# A minibinder interface with molybdopterin synthase sulfur carrier subunit

The target is the molybdopterin synthase sulfur carrier subunit from a Pseudomonadota bacterium.

Target sequence: MMGKVNVRFFANLKDLAGTDSLDFEIKDNMTVKEFVSKLLNELPALKAMMEQRRVFISINQEMAQNDDIIKDGDEIGLLPPFSGG

Starting minibinder: MSEEEEKKRLEYLKEKLEEDPEEGIDKIIDFALEEGKIKSEALAEKVRKLVFSFDFPEFANKAKNEPEYIEDYLEFFISIAKKRAKKEEENQ

Structure prediction before any mutation:
């Protein structure tokens, strides 16, 4: 079964994604960790920023952990890692 | 605000973050209040608590090195703080 979330990109992730937000297809019982993997495969421009670093992720404006489950209709916020400065 | 005024503010914030990262973050939040990006002292306090609970030293360092993106970095925490404030109002 397929679902859809809205992904909001914060700060310079907007520049890398080329947009402030986009709709993204998800599968049932997809974890935050699995979502990130799928996102990076579909939007490889984000890999350099996100793959080796901690990214802050929210689900419906609540801070999320890697094992949290995302659901159809969720809003996913992505804030780039602070480290590296 | 003019381009020149914004540049002076960013230089001031960079200096503050170098001298005292905690005070620098407080000043950033003060400016957000003054500009109306944060609508109340109560919301500002929630934003501050969020910033200080999540990797504060690295946030301060990022704000110092890339001050032109300070508002974008805060936008994430402001949205979470607003959600929490709204939930509290609905539960009272």
């Amino acid at each position: 079964m397929m679902g859809k979330v809205n992904v909001r990109f914060f700060a310079n992730l907007k520049d890398l994604a080329g947009t402030d937000s986009l709709d993204f297809e998800i599968k049932d019982n997809m974890t935050v960790k699995e979502f990130v993997s799928k996102l990076l495969n579909e939007l490889p421009a984000l890999k350099a920023m996100m793959e080796q670093r901690r990214v802050f992720i929210s689900i419906n404006q609540e801070m999320a952990q890697n094992d949290d489950i995302i659901k159809d209709g969720d809003e996913i916020g992505l804030l780039p890692p602070f480290s590296g400065g | 605000m003019s381009e020149e005024e914004e540049k002076k503010r960013l230089e001031y914030l960079k200096e503050k973050l170098e001298e005292d990262p905690e005070e620098g973050i407080d000043k950033i939040i003060d400016f957000a209040l003054e500009e109306g990006k944060i609508k109340s002292e109560a919301l500002a306090e929630k934003v501050r608590k969020l910033v200080f609970s999540f990797d504060f030293p690295e946030f301060a360092n990022k704000a110092k090195n890339e001050p032109e993106y300070i508002e974008d970095y805060l936008e994430f925490f402001i949205s979470i703080a607003k959600k929490r404030a709204k939930k509290e109002e609905e539960n009272q």

All structures and binding effects described here come from computation, not from experiment.

## Helices 4 and 5 and the target's C-terminal tail

The binder is first modified through E58R and I80A, and its predicted affinity falls. In the starting design, Glu58 lies against target Phe82 and Ser83, and Ile80 against target Gln61 and Met63. The variant cannot be placed reliably, so either the charge reversal or the smaller hydrophobic side chain could be responsible. The starting design remains the incumbent, the best so far.

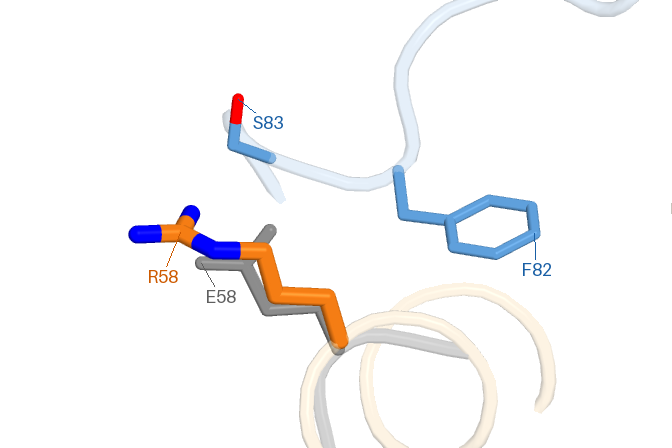
E58R is laid onto the earlier pose beside target Phe82 and Ser83, with the old side chain gray, the new one orange and target residues blue. These views use one predicted model apiece and draw its polar contacts as dashes; the text follows the consensus of the predictions, so the two can differ.

With N61Q, K62T, Y69H and K83G in place, predicted binding is stronger than for the incumbent. Binder Gln61 now reaches target Gly84, and Thr62 hydrogen-bonds to the backbone of target Ser83, where lysine only grazed target Phe82. His69 makes no steady contact, and Gly83 gives up a hydrogen bond to target Asn60. Salt bridges shift from target Arg8 and Lys14 to Arg53 and Arg54. A better grip on the tail may explain the gain, though no substitution is isolated. All four carry forward.

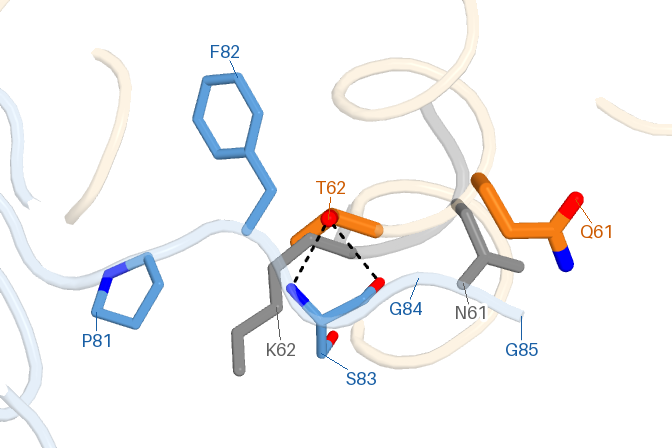
K62T and N61Q are shown beside target Pro81 through Gly85.

Owing to E58K, N65Q and E71D, the modelled complex weakens. Lys58 still touches target Phe82 but loses glutamate's salt bridge to target Arg53, a plausible cost. Binder residue 65 only brushes the tail in either form, and residue 71 has no steady partner. The incumbent stays.

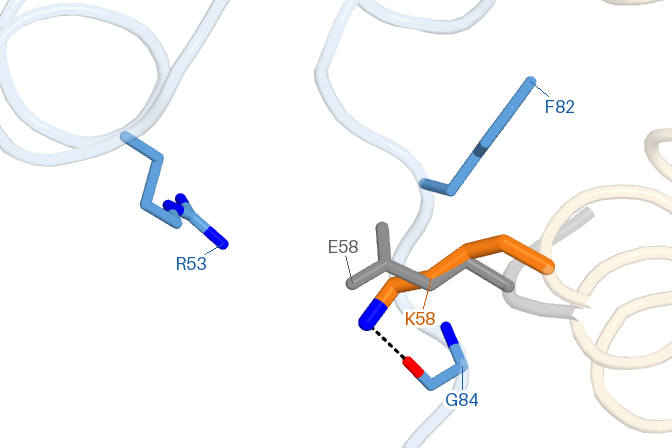
E58K is shown with target Arg53, Phe82 and Gly84.

Through S40D, F54L and E58K, the binder's predicted affinity rises. In helix 3, Phe54 rested on target Phe56 and Met63, whereas Leu54 touches target Phe56 and Phe82. Asp40 makes no steady contact, and Lys58 sits near the like charge of target Arg53. Elsewhere, binder His69 and Asp72 engage target Ala11, and Asp72 regains its salt bridge to target Lys14. Since E58K also appears in the preceding, weaker variant, leucine's fit against two aromatic rings is a likelier, though unproven, explanation. All three substitutions are kept.

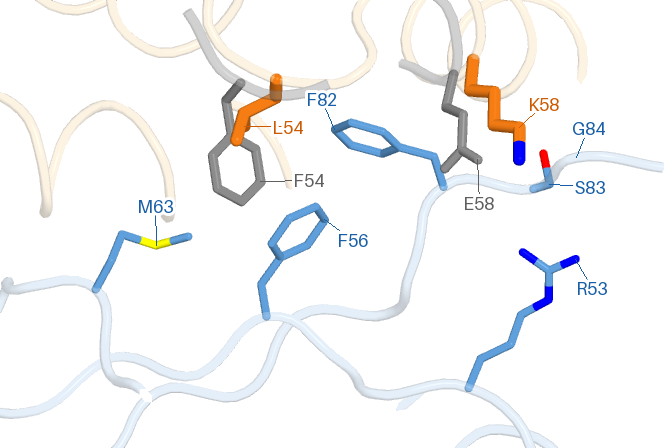
E58K and F54L are shown with target Arg53, Phe56, Met63 and Phe82.

## The target's sheet and its Ala11–Asn12 segment

With H69Y and F76Y in place, computed binding is far weaker than for the incumbent. Binder Phe76 nestles among target Phe10, Phe56, Ser58, Met63, Gly77 and Leu79; tyrosine retains only Phe10, Phe56 and Leu79. Its hydroxyl probably suits this largely nonpolar pocket poorly, since burying a polar group is costly without a partner. Tyr69 also loses histidine's hydrogen bond to target Asn12 and its contact with target Ala11. Neither substitution is kept.

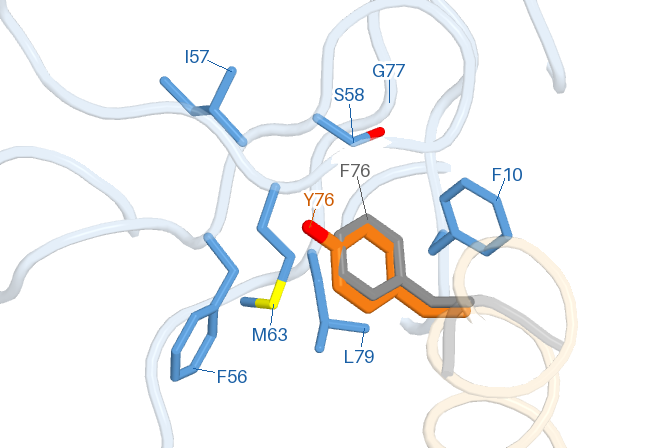
F76Y is shown among target Phe10, Phe56, Ser58, Met63, Gly77 and Leu79.

Owing to T62I and H69R, the complex is predicted to weaken greatly. No reliable pose emerges, but the old contacts suggest why. Isoleucine lacks the hydroxyl that Thr62 offers to target Ser83, and the longer arginine may not reproduce His69's fit against target Ala11 and Asn12. The incumbent stands.

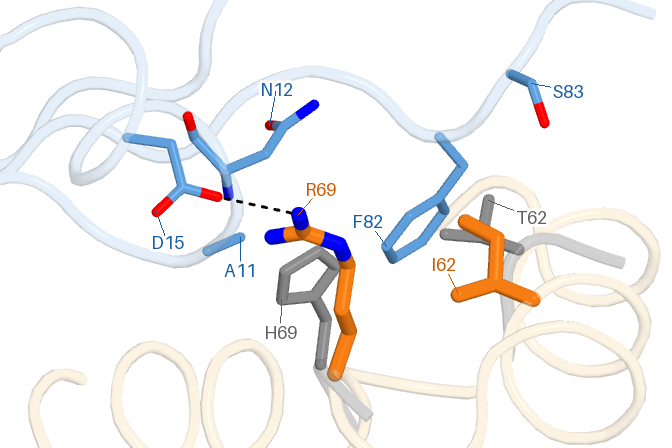
T62I and H69R are shown with target Ala11, Asn12, Asp15, Phe82 and Ser83.

The binder is next modified through F56A and L74M, and its expected affinity rises. Neither position touches the target steadily, before or after. Binder Asp55 gains a contact with target Phe82, but the contacts do not otherwise explain the improvement. Both substitutions carry forward.

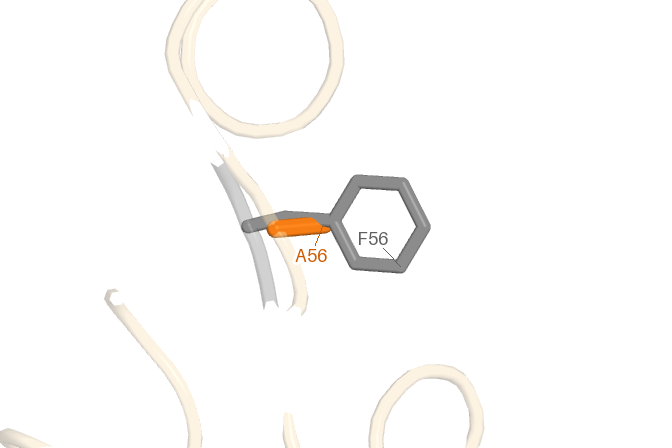
F56A is shown on the binder, with no target residue close enough to draw.

## Helix 5 and target Gln61 to Met63

With D72W and I80Y in place, predicted binding is much weaker than for the incumbent. Tyr80 keeps isoleucine's partners and adds hydrogen bonds to the backbone of target Gln61 and Met63. However, Trp72 forfeits aspartate's salt bridge to target Lys14 and its hydrogen bond to the backbone of target Ala11. Binder Glu75 also loses target Arg8, and binder Phe76 loses target Phe56. The bulkier pair may unseat helix 5, and both are discarded.

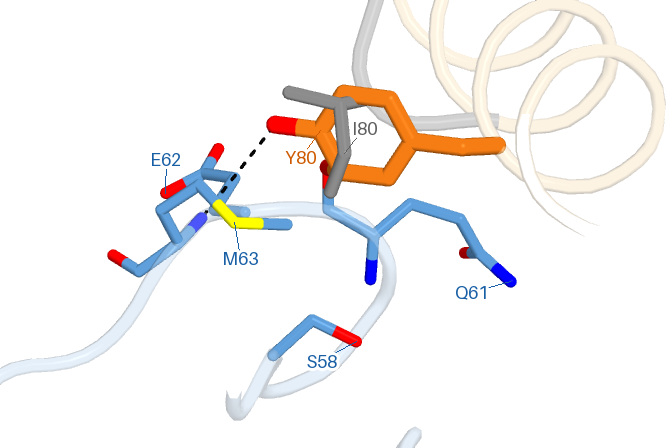
I80Y is shown with target Ser58, Gln61, Glu62 and Met63.

Owing to L54F, Q61N, T62K and G83Y, the modelled complex weakens sharply. The first three restore starting residues, removing the leucine that touched target Phe56 and Phe82, the glutamine that reached target Gly85 and the threonine bonded to target Ser83. Tyr83 adds bulk where glycine grazed target Gln61. The variant has no dependable pose, blame cannot be apportioned, and the incumbent remains.

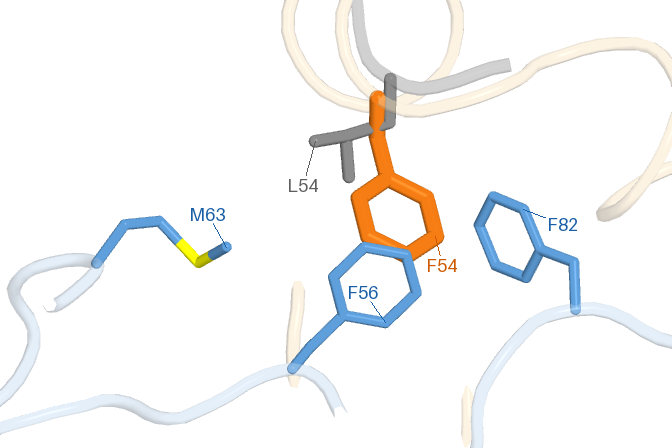
L54F is laid onto the earlier pose beside target Phe56, Met63 and Phe82.

Through E6R and K82E, the binder's computed affinity rises. Residue 6 has no steady contact in either form, while Glu82 brushes target Gln61, which lysine did not steadily touch. That glutamine also gains hydrogen bonds from binder Lys86 and the backbone of binder Ser79, so the benefit may be indirect. This variant becomes the incumbent.

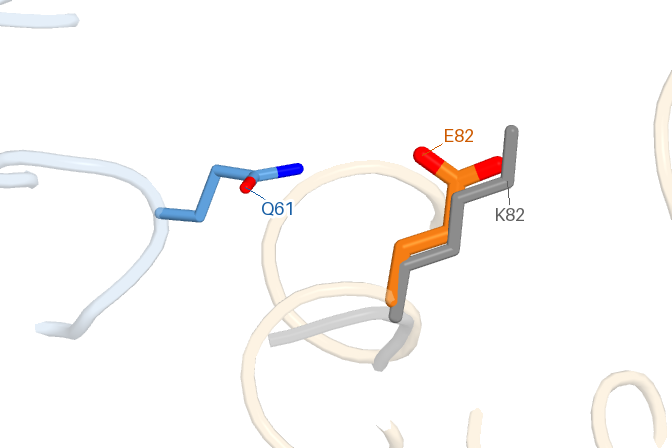
K82E is shown beside target Gln61.

## The hydrophobic centre and its surroundings

With L54T, F76Y, F77L and E82V in place, binding is predicted to be far weaker than for the incumbent. Binder Leu54, Phe76 and Phe77 had together covered target Phe10, Phe56, Leu79 and Phe82, while Glu82 only skimmed target Gln61. Adding hydroxyls and shrinking side chains plausibly spoils this hydrophobic cluster, although there is no trustworthy pose to confirm it. None of the four is kept.

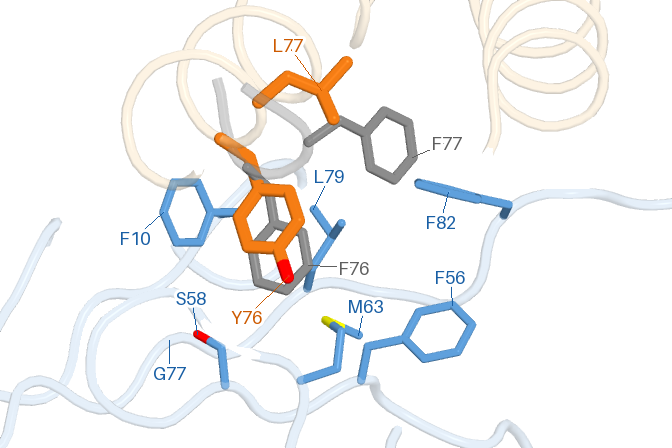
F76Y and F77L are shown with target Phe10, Phe56, Met63, Leu79 and Phe82.

After K49N and E89A, the modelled complex stays about as stable as before. Neither binder position has a steady target partner in either form, which fits the lack of response to removing these charges. The incumbent is retained without them.

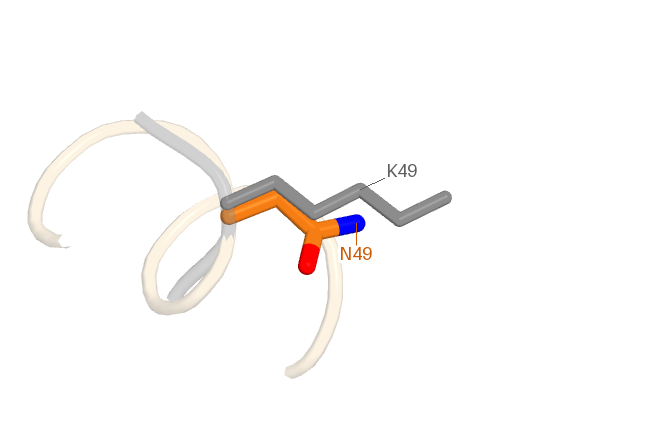
K49N is shown with no target residue near enough to draw.

The binder is modified through E75V and F76M, and its predicted affinity falls steeply. Val75 still touches target Phe10 but cannot form glutamate's salt bridge to target Arg8. Met76 keeps target Phe10, Gly77 and Leu79 while losing Phe56, Ser58 and Met63. A flexible hydrophobic chain seems to fill the pocket less well than a flat ring, though either loss could dominate. Both substitutions are dropped.

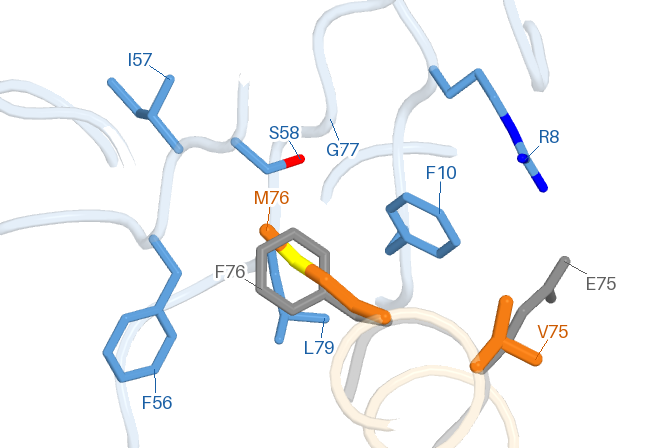
F76M and E75V are shown with target Arg8, Phe10, Phe56, Gly77 and Leu79.

## The edges of the interface

With A32K and A63N in place, expected binding is stronger than for the incumbent. Neither position makes a steady target contact before or after, so the cause is unclear. A small resettling is possible: binder His69, Asp72 and Phe77 gain packing against target Asn12, Phe10 and Phe56, respectively, while Ile80 leaves target Met63. Both substitutions carry forward.

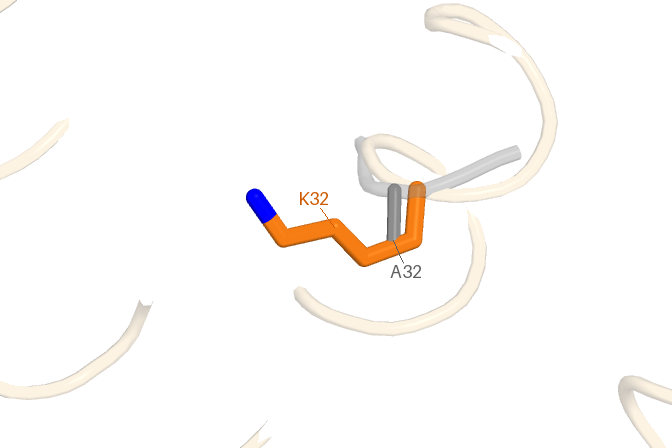
A32K is shown with no target residue within drawing range.

Owing to K16A and H69Y, the computed complex weakens greatly. Binder residue 16 has no steady contact either way. Tyr69 again touches target Asn12 without histidine's hydrogen bond or its contact with target Ala11. Hydrogen bonds from binder Glu66 to target Asn12 and from Thr62 to the backbone of target Ser83 also disappear. The larger ring probably disturbs this polar network, and the incumbent stays.

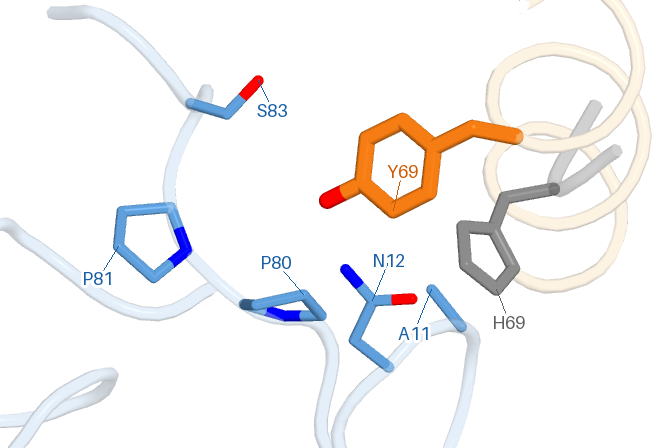
H69Y is shown with target Ala11, Asn12, Pro80, Pro81 and Ser83.

Through L50I and G83N, the binder's predicted affinity falls a long way. Residue 50 makes no steady contact in either form. Asn83 lies against target Gln61 and hydrogen-bonds to its backbone, where glycine hardly made contact. Yet binder Glu66 and His69 lose their hydrogen bonds to target Asn12, and Asp55 leaves target Phe82. A gain at one end of helix 5 may cost more at the other, although an effect of Ile50 cannot be excluded. Neither is kept.

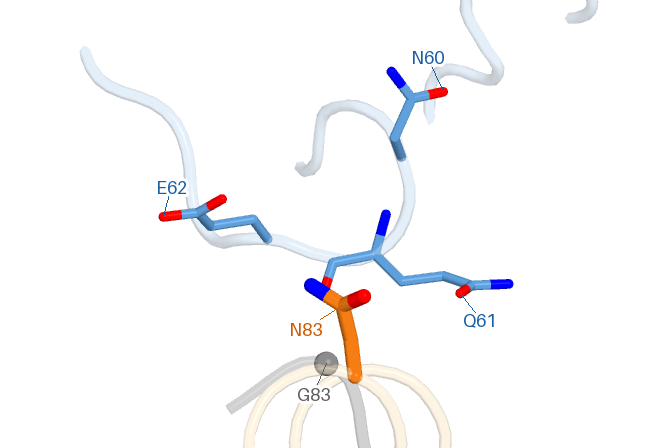
G83N is shown with target Asn60, Gln61 and Glu62.

## The interface as a whole

The best design is the incumbent formed by adding A32K and A63N, and it is predicted to bind far better than the start. It also carries E6R, S40D, F54L, F56A, E58K, N61Q, K62T, Y69H, L74M, K82E and K83G.

Final sequence: MSEEERKKRLEYLKEKLEEDPEEGIDKIIDFKLEEGKIKDEALAEKVRKLVFSLDAPKFAQTNKNEPEHIEDYMEFFISIAEGRAKKEEENQ

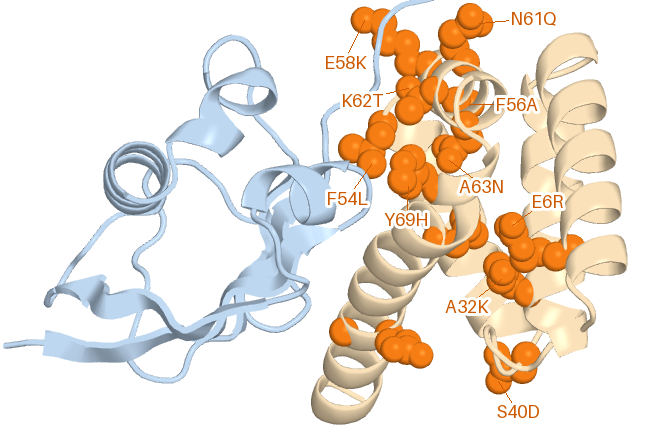
The whole final complex is shown with the target pale blue, the binder pale orange and side chains that differ from the start as orange spheres.

The predictions favor a hydrophobic centre, with binder Phe76 in the pocket on the target's sheet and Leu54, Phe59, Tyr73 and Phe77 covering target Phe56, Leu79 and Phe82 between them. Around it, they favor compact hydrogen-bonding residues: Thr62 for target Ser83, and His69, supported by Glu66, for target Asn12. Complementary charges complete the rim, with Asp72 facing target Lys14, Glu75 facing target Arg8 and Lys87 facing target Glu62.

Because the substitutions come in groups, each individual preference is an inference. With that limit, the predictions favor keeping Ile80 and Gly83 on the binder and avoiding tyrosine or methionine at 76, larger residues at 62 and 69, and loss of the acids at 72 and 75. They also favor preserving the existing polar network over adding a hydrogen bond at its expense.